The target is 50S ribosomal protein L17 from Alphaproteobacteria, a component of the large ribosomal subunit, and the chain shown may be only one domain of it. The site poses a mixed chemical problem. A short, threonine-rich strand offers backbone groups that need hydrogen-bonding partners, while the adjoining helices present a greasy patch bordered by lysine and arginine. A binder must therefore pair with the strand, bury nonpolar surface against the helices and accommodate positive charge, all within one interface. Both the structures and the outcomes discussed here are computed, the latter read from modelled complexes and the scores of their interfaces; none is measured.

Target chain: MKHGLKQRKLNRTSSHRLALLKNLSISLIKHETITTTTEKAKELRPFIEKLVTKAKSDNLSNRKYILSKLFNNKEACQKLFF

Starting antibody Fv, heavy chain (HC) then light chain (LC): VH: QVQLVQSGAEVKKPGSSVKVSCKASGGSVSNSIISWVRQAPGQGLEWMGWIFLSFDDINYAQKFQGRVIITADESSNTAYMELNSLKSEDTAVYYCAKTYNITLSIRGKVTAERMDIWGQGTMVTVSS VL: DIVLTQTPLSLPVSLGDQASISCRSSQSLLDDYGDTYLHWYLQKPGQSPKLLIYKVSNRASGVPDRFSGSGSGTDFTLKISRVEAEDLGVYFCSQTVDGSTYTFGAGTKLELK

Computed backbone of the complex, before any changes:
């Protein structure tokens, strides 16, 4: 864990899961609903709720945060503030 | 493959309570919607309520509001339905059912879409 | 409360017949996002109900293609193109459009003449 070059970090499985969460979030923002498994919904809800909370205040810091969490998807970020 | 196994048949007196259990083999009861449906002899299906423990979300049918308590225990992977103040018209087979998929809105609202897997049913007879 | 009215309540058939079962809702089952929350279940004699069709027309896993669902808004139909002995039982429509309640139709008993 403390190794700067540790290649088998927890992030590999977490990175795939994070990518899934980001894509599910973009879809949810775009369509305003999403149908998914209950397991994915349990992970998705806190992720999207944090973005929605950030979107309540439209400023540069919050826009950067949301973009970074959404693969820099400008359309999804803009819709979330709107 | 997930199965839902319910507790055995019960005979109850009017005015008493019954608590039916629904144990999931495989899958997590806390990460699913568990619904309760009853069927009086020779009658159709009547929804009683559902629980989604992971979301702290419980919904009851208006008819049963105040008489039904639906709970779930993650450690035993078991959901429960308790029906109080029993009457003869509560004589029915009680089913639990599990939903795999839900619809989540951007506002955080959960919609339970369908009941994918059903338990074997528990007969509850209310007689004097 | 949303009321689902099924017709007929009893449907006698011969094996090989086409069967058609109607479900009418007291209000639209279409949500604001274009989804329609109308489902069908089959309860065979002595068994628990089983999911047959979800969201109007989607067959559940393992359901033969002789079963089809259609409809929109308030009027829905389940069709069986060629009835087989394993199809006998009671068919229930159900709805979940508001996300917090389920209701069921009274059922249609598919039975041999």

Residues are numbered sequentially along each chain, not by an antibody scheme. On the target, the strand runs from T33 to T37, with E32 and T38 at its ends; L28, I29, A41, L44, I48 and V52 supply the nonpolar helical surface, and K42 and R45 the positive charge. In the starting model, CDR-H3 lies along the strand. HC Y100, I102, L104 and I106 form backbone-to-backbone hydrogen bonds with T38, T36, I34 and E32 respectively, while the side chains of I102, L104 and I106 reach the helices. HC F55 in CDR-H2 covers A41, K42 and R45, HC N31 in CDR-H1 bonds to T38 and K42, and LC Y33 in CDR-L1 bonds to E32. This design is the first parent. Each variant is compared with the parent of the moment and replaces it only if it is predicted to be better.

Annotation for HC S32D: predicted to be affinity-neutral, so the parent is retained. In CDR-H1, S32 makes only slight contact with the target's T38, whereas D32 forms a hydrogen bond to it. Elsewhere, HC N101 no longer packs against T36 and LC Y33 loses its hydrogen bond to E32. The new polar contact is probably offset by these losses.

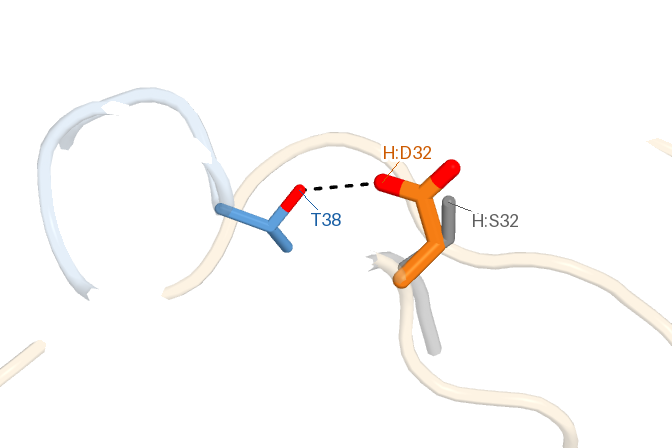
HC S32D in CDR-H1, with the old side chain in gray, the new one in orange and the target's T38 in blue. These views use one predicted model apiece and draw its polar contacts as dashes; the discussion ignores those that don't recur across predictions.

Computed for HC I106R: much weaker predicted binding to the target, and the parent stands. I106, in CDR-H3, sits in the nonpolar patch, touching L28, I29, I48 and V52 as well as E32, to which its backbone is also bonded. The model of the variant is too uncertain for the contacts of R106 to be read. A plausible reason for the loss is that a charged arginine is poorly suited to surroundings that are mostly nonpolar.

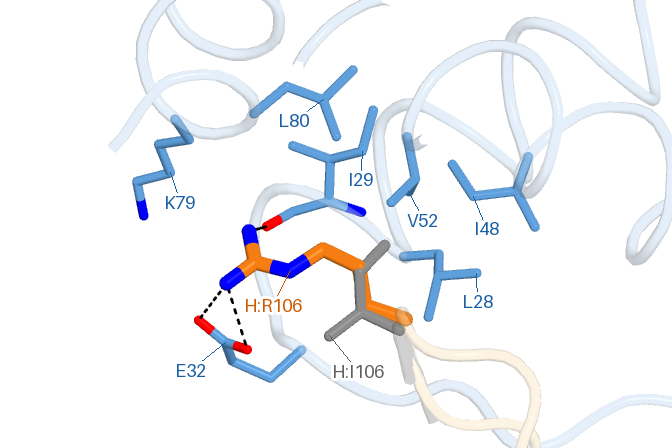
HC I106R, drawn with target residues L28, I29, E32, I48, V52, K79 and L80.

As a result of HC L104S, predicted affinity toward the target is lost by a wide margin, and the parent is unchanged. L104 lies in CDR-H3, where its backbone pairs with I34 and its side chain rests on L44 and R45. The variant yields no dependable placement for S104, so its contacts remain unknown. Serine is small and polar, and it presumably cannot replace the nonpolar surface that leucine offers to the helix.

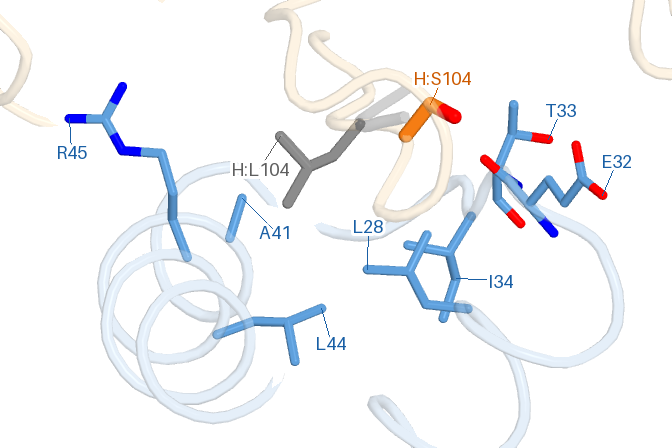
HC L104S, with the variant laid onto the pose of the earlier design, near target residues L28, E32, T33, I34, A41, L44 and R45.

Annotation for HC F55H: predicted to be affinity-reducing, and the parent is kept. F55 in CDR-H2 spreads over A41, K42 and the side of R45. No reliable position emerges for H55. Histidine is aromatic too, but it is more polar than phenylalanine, which may make it a poorer cover for this surface.

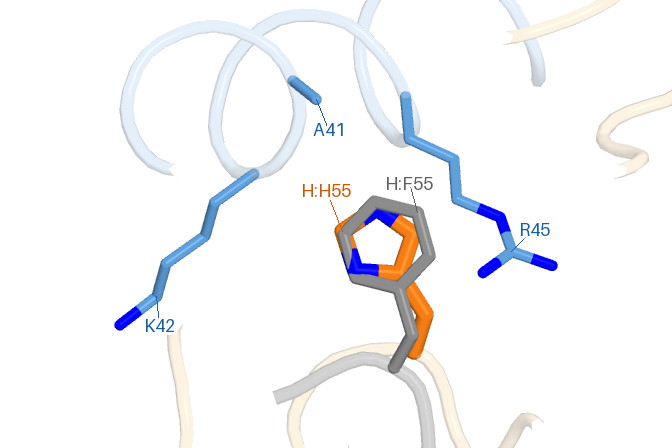
HC F55H in CDR-H2, with target residues A41, K42 and R45.

Computed for HC L104Y: tighter predicted binding to the target, and this variant becomes the parent. The backbone pairing with I34 persists, as does the packing on L44 and R45, while Y104 additionally reaches L28. The packing of HC N101 on T36 disappears. The larger aromatic side chain probably helps by covering more of the helical surface.

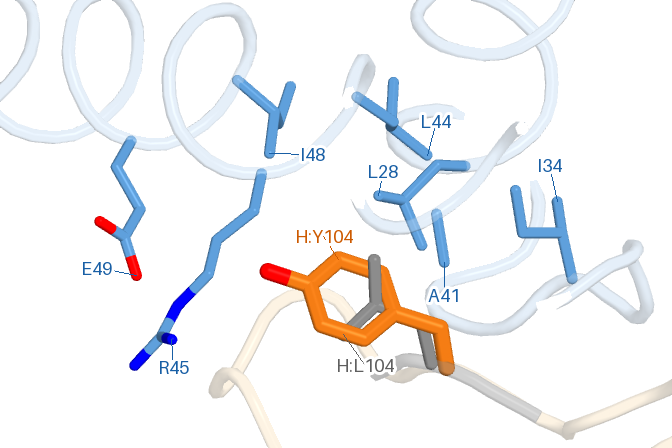
HC L104Y in CDR-H3, with target residues L28, I34, A41, L44, R45, I48 and E49.

As a result of HC I102V, made in the parent carrying Y104, predicted affinity toward the target is lost, and heavily; the parent stays in place. I102, in the middle of CDR-H3, pairs with T36 through its backbone and places its side chain on A41. V102 keeps the backbone pairing but packs on T38 instead, and the modelled pose as a whole shifts. Valine is one carbon shorter, which may explain the lost contact with A41, although the shift makes it hard to assign the outcome to that contact alone.

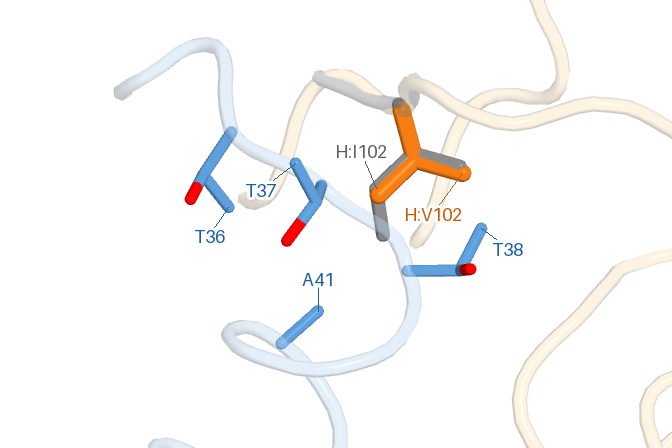
HC I102V in CDR-H3, with target residues T36, T37, T38 and A41.

Annotation for HC F55L: predicted to be strongly affinity-reducing, so the parent is carried on. In this parent, F55 packs on A41, K42 and R45, and its backbone also bonds to R45. The position of L55 cannot be read with confidence. Leucine is nonpolar but lacks an aromatic ring, so hydrophobicity alone appears not to be enough here.

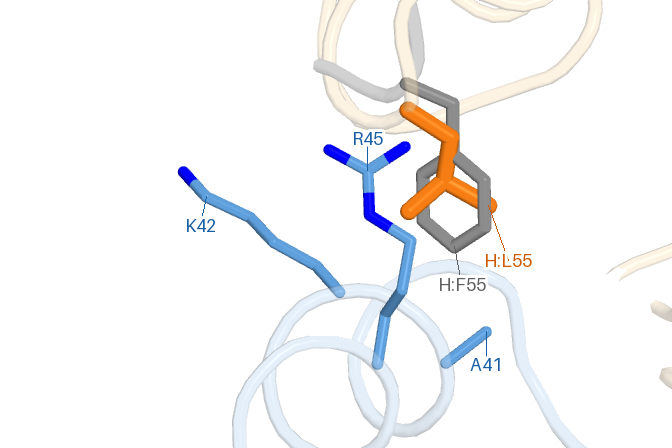
HC F55L in CDR-H2, with target residues A41, K42 and R45.

Computed for HC Y100D: tighter predicted binding to the target, and the variant is adopted as the parent, now with D100 beside the earlier Y104. Residue 100 lies in CDR-H3 and pairs with T38 backbone to backbone, a contact present both before and after the edit. No side-chain contact distinguishes the two models, so the contacts do not explain the gain. A negative charge may simply suit a target surface that carries K42 and R45, but this remains conjecture.

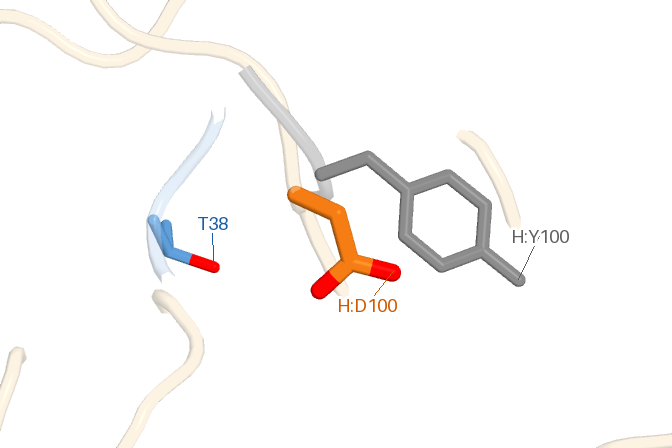
HC Y100D in CDR-H3, with target residue T38.

As a result of HC F55E, predicted affinity toward the target is lost by a large margin, and the parent is retained. F55 covers A41, K42 and R45, whereas E55 is left with a salt bridge to R45. The backbone hydrogen bond from HC S54 to R45 also goes. The charge match is sound in itself, yet it seems not to repay the loss of the broad aromatic contact.

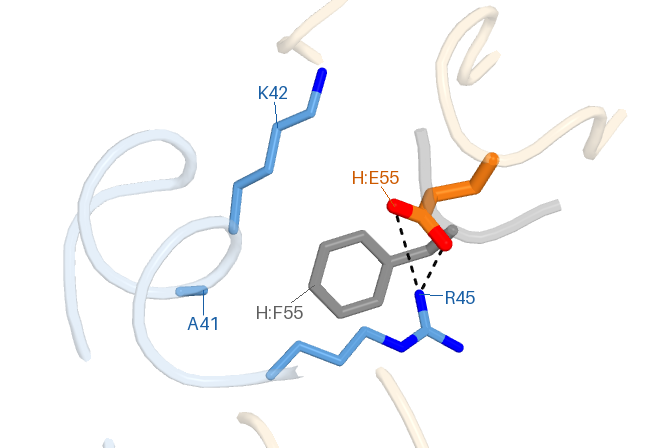
HC F55E in CDR-H2, with target residues A41, K42 and R45.

Annotation for HC Y104L, which restores the starting residue in a parent that now carries D100: predicted to be strongly affinity-reducing, and the parent keeps Y104. L104 retains the backbone pairing with I34 and the packing on L44 and R45 but gives up L28. Around it, HC S54 now packs on K42, I106 on V52, and the backbone of G108 bonds to R45, while N31 loses its packing on K42 and S54 its backbone bond to R45. Leucine's smaller nonpolar surface is a likely contributor, in keeping with the gain predicted for the reverse edit.

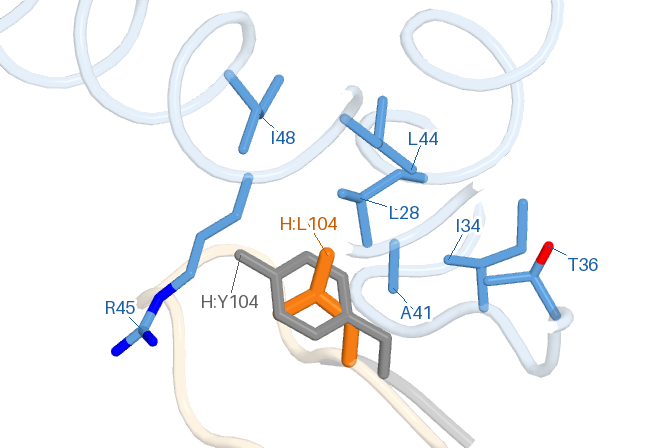
HC Y104L in CDR-H3, with target residues L28, I34, T36, A41, L44, R45 and I48.

Computed for HC S54Y: much weaker predicted binding to the target, and the parent stands. S54, next to F55 in CDR-H2, bonds to R45 through its backbone. Y54 instead packs on K42, and the bond to R45 is gone. The bulk of tyrosine is probably hard to accommodate where a small serine sits.

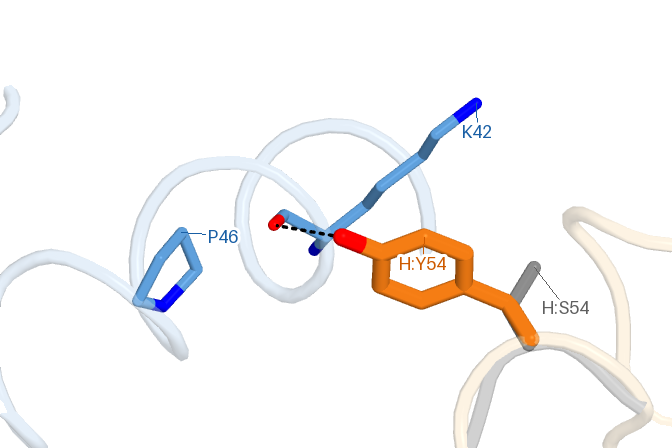
HC S54Y in CDR-H2, with target residues K42 and P46.

As a result of LC Y37F, predicted affinity toward the target is neither gained nor lost, and the parent is unchanged. LC Y37, in CDR-L1, makes only marginal contact with T35 in this parent, and F37 makes no steady contact at all. HC S54 also loses its backbone bond to R45. The edit removes just the tyrosine hydroxyl, which apparently contributes little in this context.

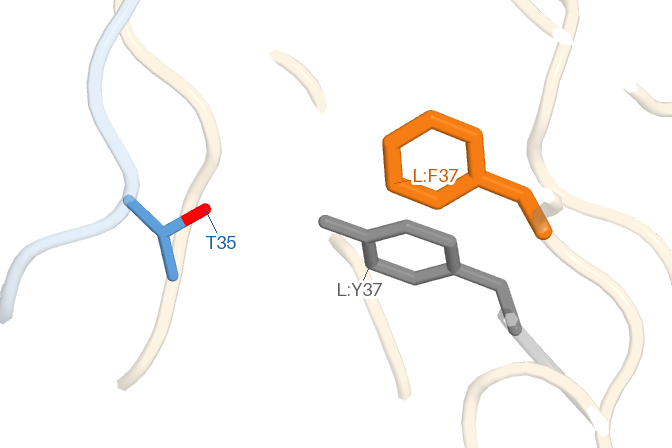
LC Y37F in CDR-L1, with target residue T35.

Annotation for HC N31G: predicted to be affinity-neutral, so the parent is kept. N31 in CDR-H1 bonds to T38 through its backbone and packs its side chain on K42. G31 preserves the backbone bond but, having no side chain, gives up K42; the bond from the backbone of HC S54 to R45 is lost as well. The side chain of N31 therefore seems to add little here beyond what the backbone provides.

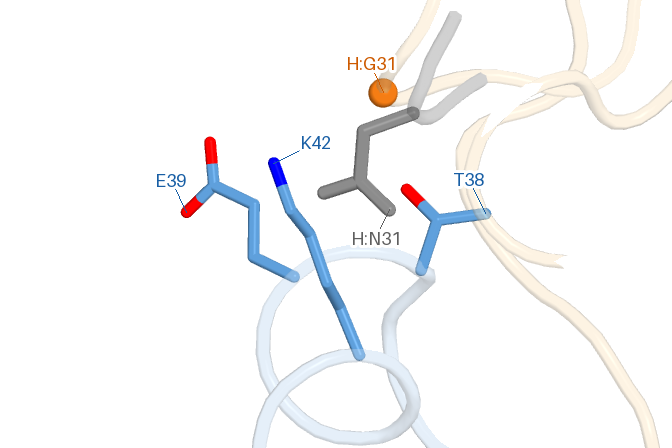
HC N31G in CDR-H1, with target residues T38, E39 and K42.

Computed for HC I106K: weaker predicted binding to the target, and the parent remains. I106 packs on L28, I29, E32 and I48 in this parent. K106 keeps L28, E32 and the backbone pairing with E32, and adds a salt bridge to that glutamate, but it no longer packs on I29 or I48. The salt bridge probably does not compensate for the nonpolar contact given up.

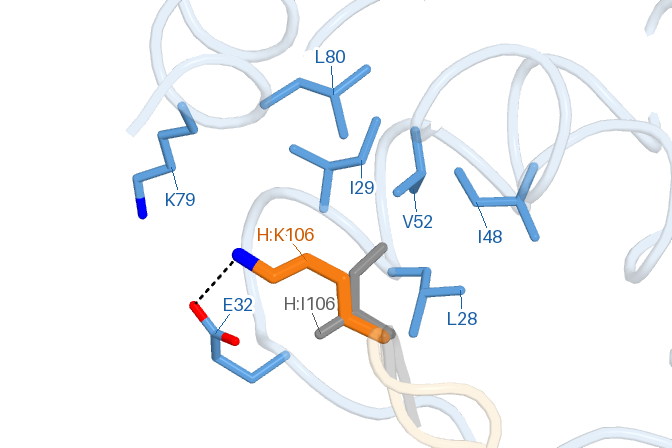
HC I106K in CDR-H3, with target residues L28, I29, E32, I48, V52, K79 and L80.

As a result of HC Y104L, HC A112P and LC Y33K made together, predicted affinity toward the target is gained, and the triple variant becomes the parent. L104 retains its backbone pairing with I34 but not the packing of Y104 on L28, L44 and R45. Residue 112, late in CDR-H3, has no steady target contact as either alanine or proline. LC Y33 bonds to the backbone of H31 and packs on H31 and T33, whereas K33 only grazes those two residues. In exchange, HC S54 packs on K42 and I106 on V52. Since Y104L alone is predicted to be harmful in the same parent, the gain depends on its companions, but nothing separates A112P from LC Y33K, and the contacts do not account for the result.

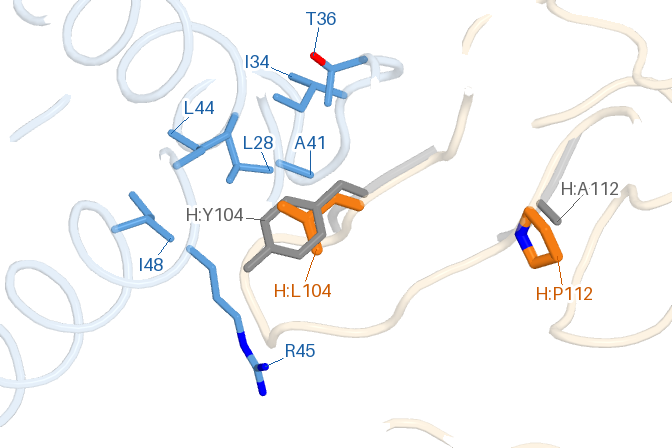
HC Y104L and HC A112P in CDR-H3, with target residues L28, I34, T36, A41, L44, R45 and I48.

Annotation for HC I102V, now in the parent with L104, P112 and LC K33: predicted to be affinity-neutral, and I102 stays. As in the earlier parent, valine keeps the backbone pairing with T36 and exchanges A41 for T38. Here, however, HC D57 gains a salt bridge with R45, and L104 packs on L28 and R45. These additions may offset the lost contact with A41, which would make the cost of valine dependent on its surroundings.

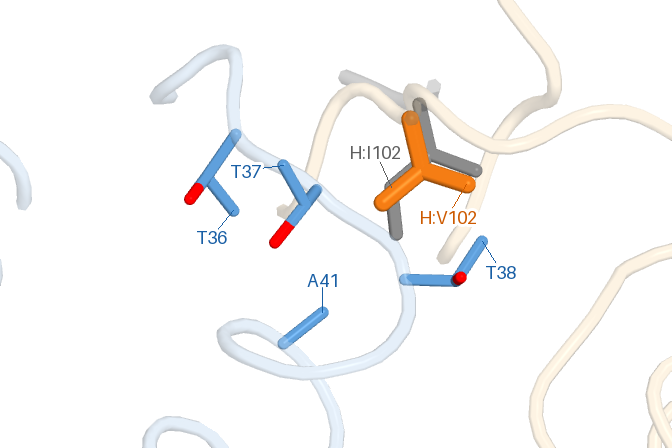
HC I102V in CDR-H3, with target residues T36, T37, T38 and A41.

Computed for HC F55E, HC I102V and LC K33Y together: weaker predicted binding to the target, and the parent is retained. E55 packs on K42 and forms a salt bridge with R45, but loses A41 and the backbone bond to R45. V102 moves from A41 to T38, and LC Y33 packs on H31, E32 and T33. HC L104 also gains L28 and R45, and the backbone of G108 bonds to R45. In this parent I102V alone is predicted to be neutral, so the loss more likely involves F55E, LC K33Y or their combination; the first is harmful by itself in an earlier parent, but the two are not separated here.

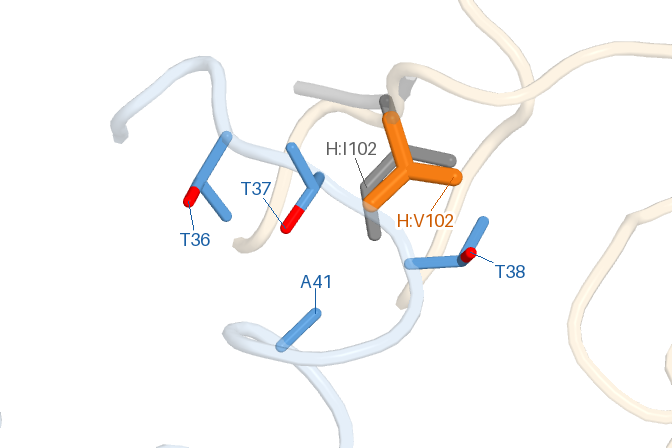
HC I102V, from the variant that also carries HC F55E and LC K33Y, with target residues T36, T37, T38 and A41.

As a result of LC D35N, predicted affinity toward the target is neither gained nor lost, and the parent stands. LC D35 in CDR-L1 has no steady target contact, and N35 comes only lightly against T35. The edit removes a negative charge, which seems to matter little at a position so weakly engaged.

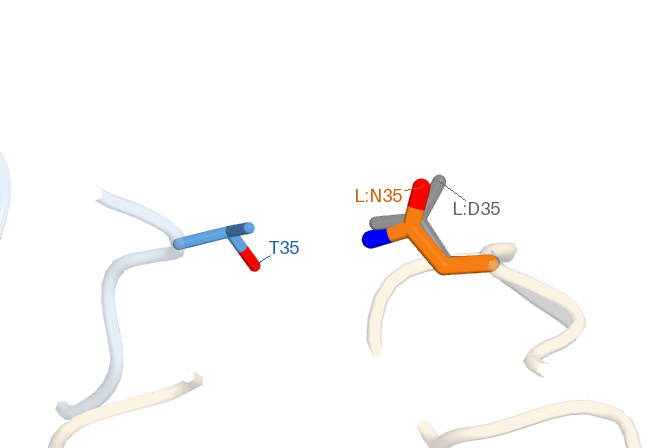
LC D35N in CDR-L1, with target residue T35.

The best design overall is thus the parent formed by the triple variant. Relative to the starting antibody it carries HC Y100D, HC A112P and LC Y33K, with leucine back at HC 104.

Final design, HC then LC: VH: QVQLVQSGAEVKKPGSSVKVSCKASGGSVSNSIISWVRQAPGQGLEWMGWIFLSFDDINYAQKFQGRVIITADESSNTAYMELNSLKSEDTAVYYCAKTDNITLSIRGKVTPERMDIWGQGTMVTVSS VL: DIVLTQTPLSLPVSLGDQASISCRSSQSLLDDKGDTYLHWYLQKPGQSPKLLIYKVSNRASGVPDRFSGSGSGTDFTLKISRVEAEDLGVYFCSQTVDGSTYTFGAGTKLELK

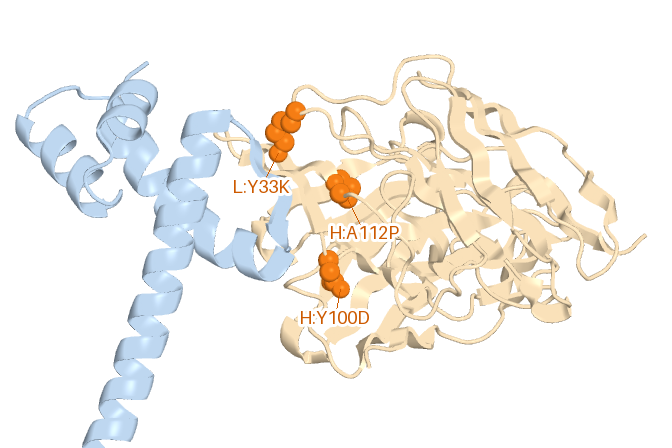
The whole final complex, with the target in pale blue, the binder in pale orange and the side chains that differ from the start as orange spheres.

This design is predicted to bind far better than the starting one, though its modelled interface is only moderately confident. HC D100, I102, L104 and I106 keep the backbone pairing along the target strand, HC T103 packs on T33 and bonds to T35, and LC Y37 also bonds to T35. HC F52 packs on T38, while N31, S54 and F55 engage the K42 and R45 side of the helix.

The predictions favor a binder that lays CDR-H3 along the strand from E32 to T38 and fills the neighbouring nonpolar patch. HC 106 wants an uncharged, nonpolar side chain such as isoleucine; both lysine and arginine are predicted to be costly, even when lysine gains a salt bridge to E32. HC 55 wants phenylalanine, since histidine, leucine and glutamate each fare worse, which suggests that aromatic and nonpolar character are needed together over A41, K42 and R45. HC 54 favors a small serine over a bulky tyrosine.

Other preferences depend on context. At HC 104 a nonpolar or aromatic side chain is favored and serine is to be avoided, but the choice between leucine and tyrosine turns on the rest of the design. At HC 102 isoleucine is the safer choice, with valine costly in one parent and tolerated in another. Aspartate is favored over tyrosine at HC 100, for reasons the contacts do not show. The benefit of proline at HC 112 and lysine at LC 33 is known only from edits made together, so neither can be recommended on its own. HC 31 and 32, and LC 35 and 37, tolerate the edits tried and appear to offer little leverage. Above all, the predictions caution against trading broad nonpolar contact for a single salt bridge at this site.